# Mutating a minibinder against 14 kDa phosphohistidine phosphatase

Target, 14 kDa phosphohistidine phosphatase: MAAEQLSGIPSVDIDPDGVFKYVLIRVRPAGAMAAREIVRGHAWAEYHADIYDKTAAEIEKQGYDCECLGGGRISHQSKEKKIHVYGYSVGFGRAKHSVSTKILKDEYPDYAVTWADEGY

Starting binder: QLSPEERREQRHDLVDAILAFIRRRRREGRDDEVVKAAARLALRLNRESNGRFIEGRYQLLQRLAQ

Every structure and binding outcome described here was computed, not measured in an experiment.

## Asp13Ile + Leu19Met

The first variant, Asp13Ile + Leu19Met, weakened the modelled interaction. In the binder's first helix, Asp13 had touched target Val90 and hydrogen-bonded to target Tyr120, while Leu19 lay against target Tyr47 and Ala49. An isoleucine side chain cannot form that bond, but without a reliable pose the cause stayed uncertain. The starting design remained the baseline.

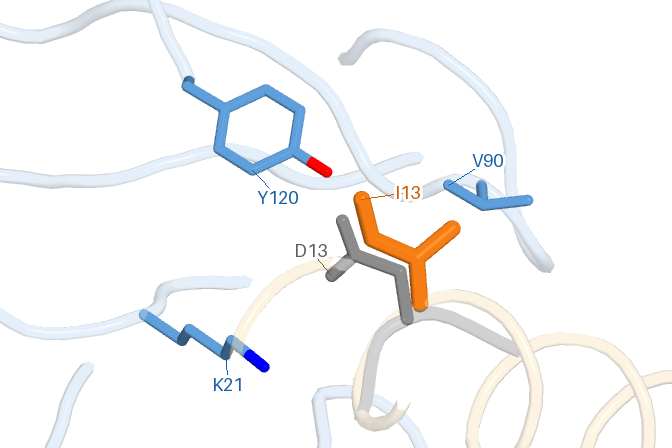
Asp13Ile overlaid on the baseline pose near target Val90 and Tyr120, with the old side chain gray, the new one orange and target residues blue. Throughout, dashed lines are the polar contacts of just the one model drawn; the discussion ignores those that don't recur across predictions.

## Gln10Arg + Ala20Val

With Gln10Arg + Ala20Val, the modelled interaction became much stronger. Binder position 10 made no lasting contact before or after. Val20 met target Gly91 and Phe92 as alanine had, perhaps filling that nonpolar patch better, and binder Glu9 now reached target Tyr120. Neither mutation was tested alone, and both entered the baseline.

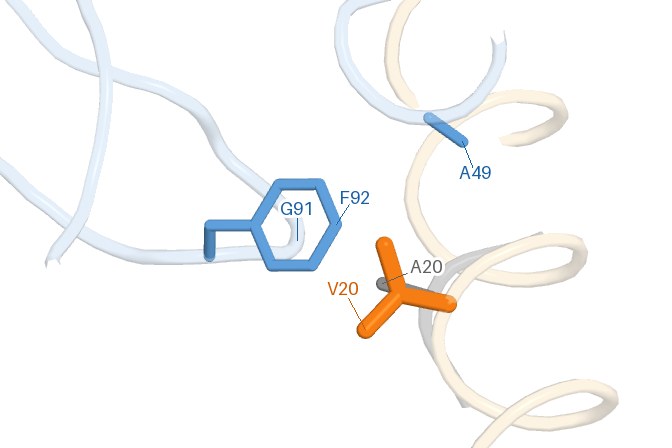
Ala20Val beside target Ala49, Gly91 and Phe92.

## Glu55Pro + Arg57Ser

Glu55Pro + Arg57Ser made the modelled interaction much weaker. In the binder's third helix, Arg57 had formed salt bridges with target Asp50 and Asp53 and a hydrogen bond to the target's Ala49 backbone. Serine managed only a hydrogen bond to Asp50, suggesting that this acidic patch suited a long, positive side chain. Binder loop position 55 had no steady contact either way.

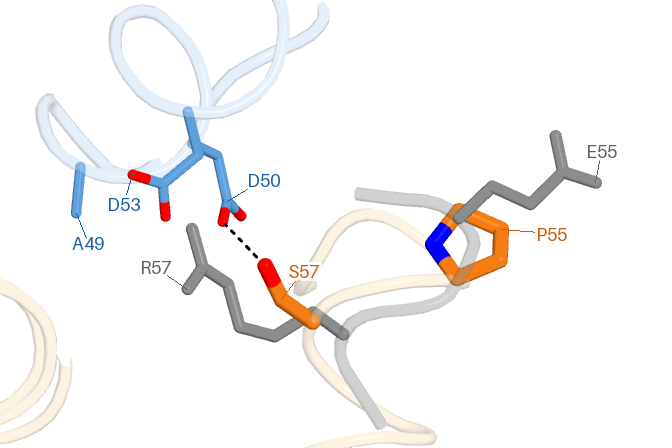
Arg57Ser and Glu55Pro with target Ala49, Asp50 and Asp53.

## Val15Leu + Arg52Lys

Next came Val15Leu + Arg52Lys, and the modelled interaction weakened sharply. Binder Val15 had rested on target Tyr47, while Arg52, in the binder's loop, held target Glu46 through a backbone hydrogen bond and a salt bridge. Both mutations were conservative, and no dependable pose emerged to explain the loss.

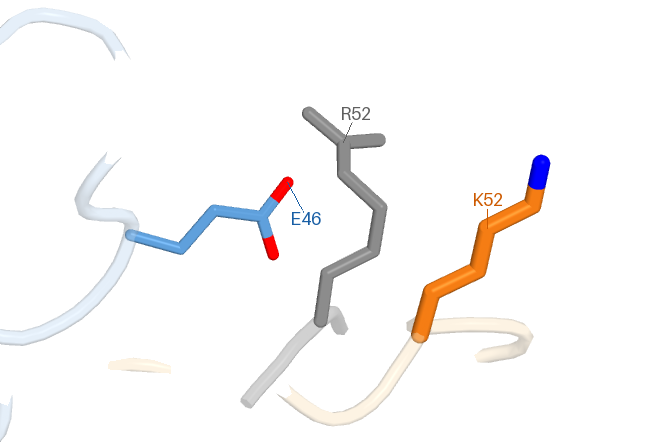
Arg52Lys overlaid on the baseline pose beside target Glu46.

## Val15Leu + Ile54Asp

For Val15Leu + Ile54Asp, the modelled interaction was far weaker. Binder Ile54 had nestled against target Trp44, Asp50 and Lys54, its backbone hydrogen-bonded to Asp50. Aspartate might have repelled Asp50, or leucine might have crowded target Tyr47, but the variant could not be placed reliably.

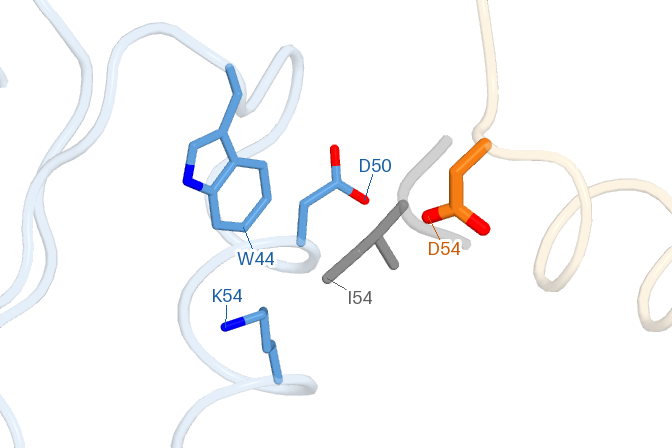
Ile54Asp among target Trp44, Asp50 and Lys54.

## Asp16Phe + Gly51His

Asp16Phe + Gly51His greatly weakened the modelled interaction. Binder Asp16 had hydrogen-bonded to the target's His48 side chain and the backbone of His48 and Ala49, whereas Gly51 only grazed target Glu46 and Tyr47. The new pose was uncertain, but phenylalanine's inability to make those bonds offered a plausible reason.

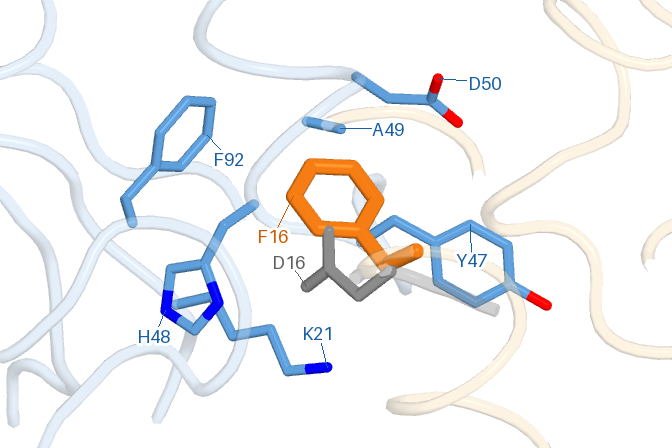
Asp16Phe overlaid on the baseline pose near target Tyr47, His48 and Ala49.

## Ile54Tyr + Arg57Ala

Pairing Ile54Tyr + Arg57Ala left the modelled interaction much weaker. Binder Tyr54 kept the backbone bond to target Asp50 but lost contact with target Trp44. Ala57 merely brushed Asp50, and binder Arg27 lost its salt bridge to target Glu60. As with serine at position 57, missing charge pairs probably contributed.

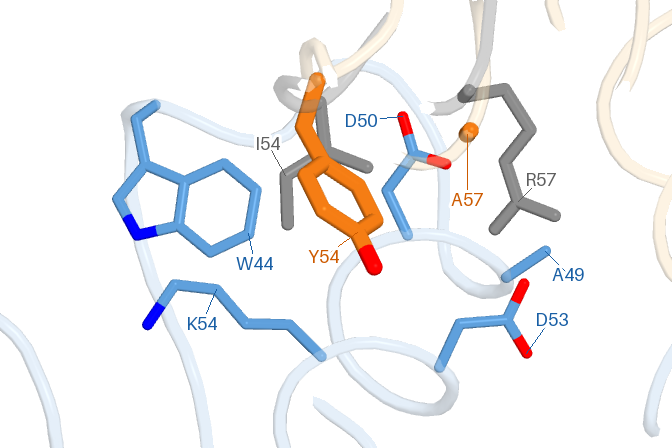
Ile54Tyr and Arg57Ala near target Trp44, Asp50 and Asp53.

## Leu19Ile + Phe53Tyr

The variant Leu19Ile + Phe53Tyr gave a far weaker modelled interaction. Both original binder residues had pressed against target Tyr47. Altered branching or an added hydroxyl could have disturbed that fit, though there was no trustworthy pose to inspect.

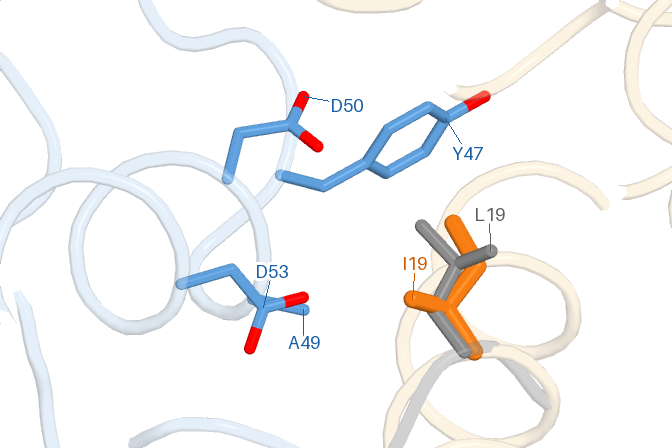
Leu19Ile near target Tyr47 and Ala49.

## His12Arg + Ile54Gly

His12Arg + Ile54Gly made the modelled interaction much stronger. In the binder's first helix, Arg12 kept histidine's contact with target Tyr47 and added packing and a salt bridge with target Glu46. Gly54 gave up isoleucine's packing but preserved the backbone bond to target Asp50. The new charge pair was a plausible source of the gain, although glycine's flexibility could also have helped. Both mutations joined the baseline.

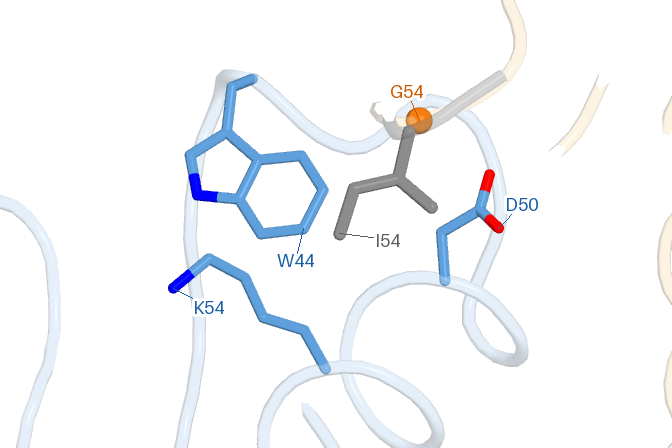
Ile54Gly beside target Trp44, Asp50 and Lys54.

## Asp13Phe + Leu19Met

Against this new baseline, Asp13Phe + Leu19Met weakened the modelled interaction substantially. Phenylalanine removed the group that had hydrogen-bonded to target Tyr120, and no credible pose resulted. Since both mutations tried at binder Asp13 came with Leu19Met, the two positions could not be disentangled.

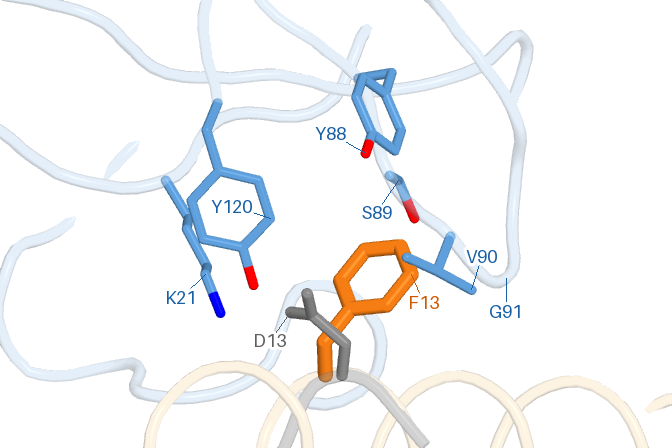
Asp13Phe overlaid on the baseline pose near target Val90 and Tyr120.

## Val15Met + Arg24Leu

With Val15Met + Arg24Leu, the modelled interaction grew far weaker. Binder Arg24 had only skimmed target Gly91 and Phe92, while Val15 sat against target Tyr47. As with leucine at position 15, the binder could not be placed confidently, hinting at limited room there.

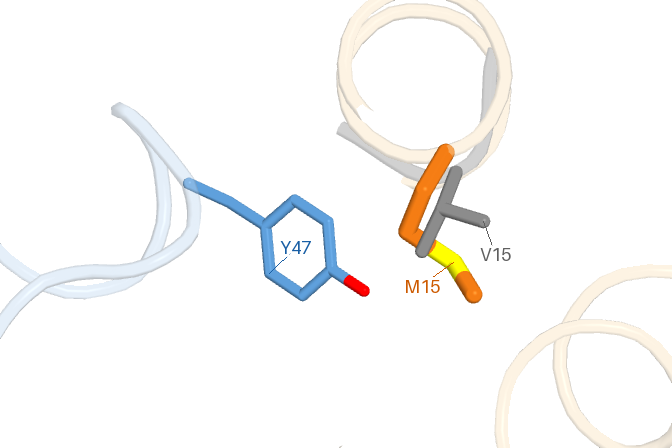
Val15Met next to target Tyr47.

## Val20Ala + Phe53Leu

Val20Ala + Phe53Leu produced a much weaker modelled interaction. Binder Ala20 still touched target Phe92 but no longer Gly91, and Leu53 stayed on target Tyr47. Binder Glu9 gained a salt bridge to target Arg73, but the backbone bonds from binder Glu9 and Gly54 disappeared. The smaller side chains may have loosened the overall fit.

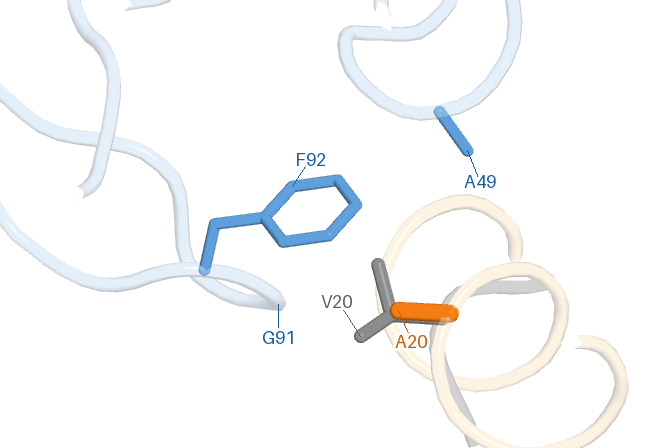
Val20Ala with target Ala49, Gly91 and Phe92.

## Arg10Phe + Arg52His

After Arg10Phe + Arg52His, the modelled interaction was far weaker. In this baseline, binder Arg10 packed against target Tyr120 and hydrogen-bonded to it; phenylalanine made no lasting contact. His52 retained the backbone bond to target Glu46. Binder Glu9 lost its bond to Tyr120 and binder Arg23 its salt bridge to target Glu60, so the effects apparently spread.

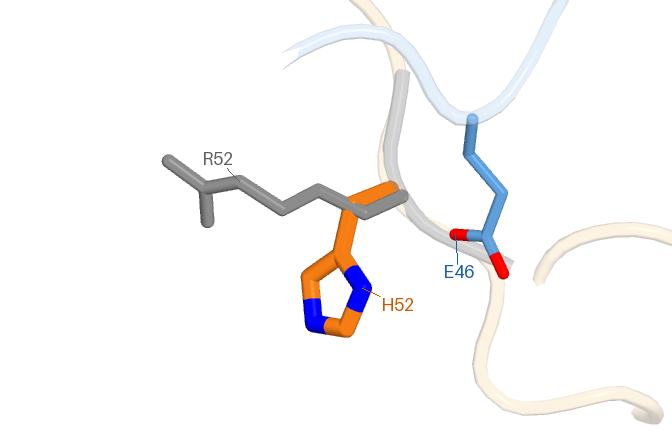
Arg52His beside target Glu46.

## Arg12Met + Arg24Val

Arg12Met + Arg24Val sharply weakened the modelled interaction. Binder Met12 still lay against target Glu46 and Tyr47 but could not form the salt bridge, while position 24 lost only glancing contacts. That pointed to the charge at position 12, without isolating it.

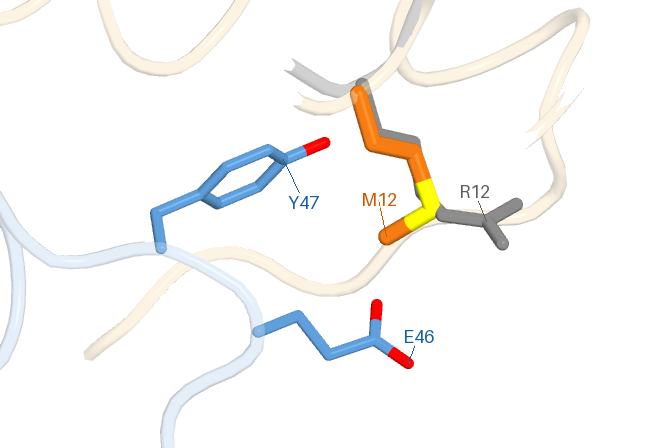
Arg12Met against target Glu46 and Tyr47.

## Arg10Gln + Asn46Ala

For Arg10Gln + Asn46Ala, the modelled interaction came out much weaker. Binder Gln10 scarcely reached target Tyr120, and Ala46, in the binder's second helix, lost asparagine's hydrogen bond to target Tyr47. Backbone bonds from binder Glu9, Arg52 and Gly54 also vanished. A new salt bridge from Glu9 to target Arg73 apparently could not compensate.

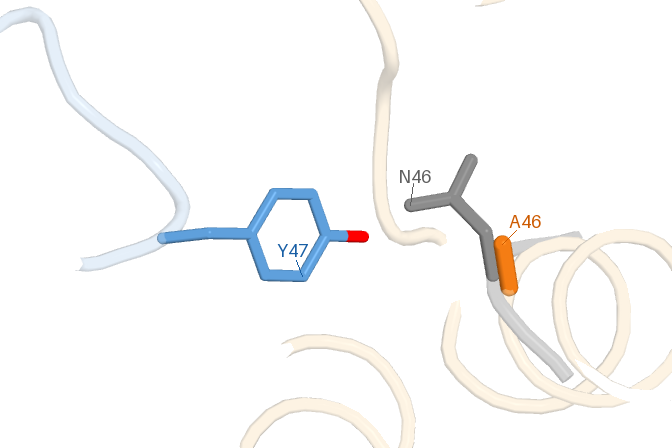
Asn46Ala near target Tyr47.

## Asp16Gly + Ser49Pro

Asp16Gly + Ser49Pro left the modelled interaction far weaker. Binder Gly16 lost the hydrogen bonds to target His48 and Ala49, and Pro49 lost serine's light touch on target Tyr47. Both replacements can also destabilize helices. Binder Glu9 and Asp13 gained salt bridges to target Arg73 and Lys21, respectively, seemingly too little to offset the losses.

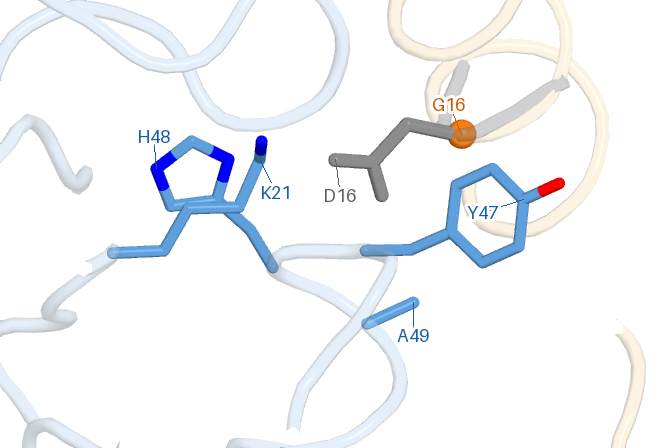
Asp16Gly with target Lys21, Tyr47, His48 and Ala49.

## Gln10Arg + His12Arg + Ala20Val + Ile54Gly

The best design carried Gln10Arg + His12Arg + Ala20Val + Ile54Gly, and its modelled interaction was much stronger than the starting binder's.

Final binder: QLSPEERRERRRDLVDAILVFIRRRRREGRDDEVVKAAARLALRLNRESNGRFGEGRYQLLQRLAQ

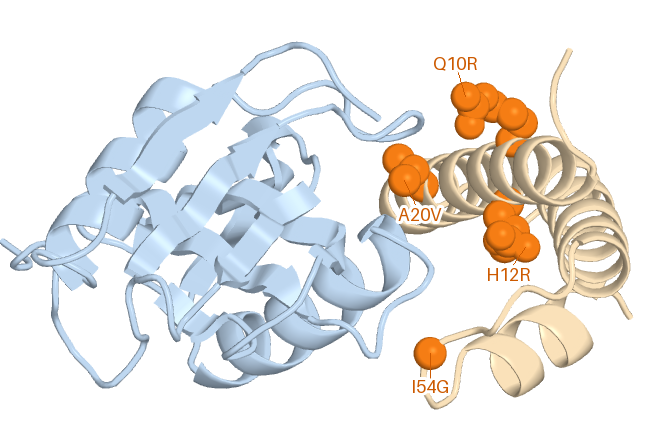
The final complex, with the target pale blue, the binder pale orange and the mutated side chains as orange spheres.

So what did this target want? The predictions favored arginines facing its acidic residues: binder Arg12 at target Glu46, Arg57 at target Asp50 and Asp53, Arg23 at target Asp53 and Glu60, and Arg27 at target Glu60. They favored close nonpolar packing, with binder Val15, Leu19 and Phe53 around target Tyr47, and Val20 against target Gly91 and Phe92.

The preferred hydrogen bonds ran from binder Asp16 to target His48 and Ala49, from Asn46 to target Tyr47, and from Arg10 and Asp13 to target Tyr120. Binder loop positions 52 and 54 bonded through their backbones, and glycine sufficed at 54.

Because mutations came in pairs, each positional preference remained an inference. With that caution, the predictions argued against neutralizing binder Arg12 or Arg57, enlarging Val15, reshaping the other side chains around target Tyr47, or trading hydrogen-bonding side chains for nonpolar ones.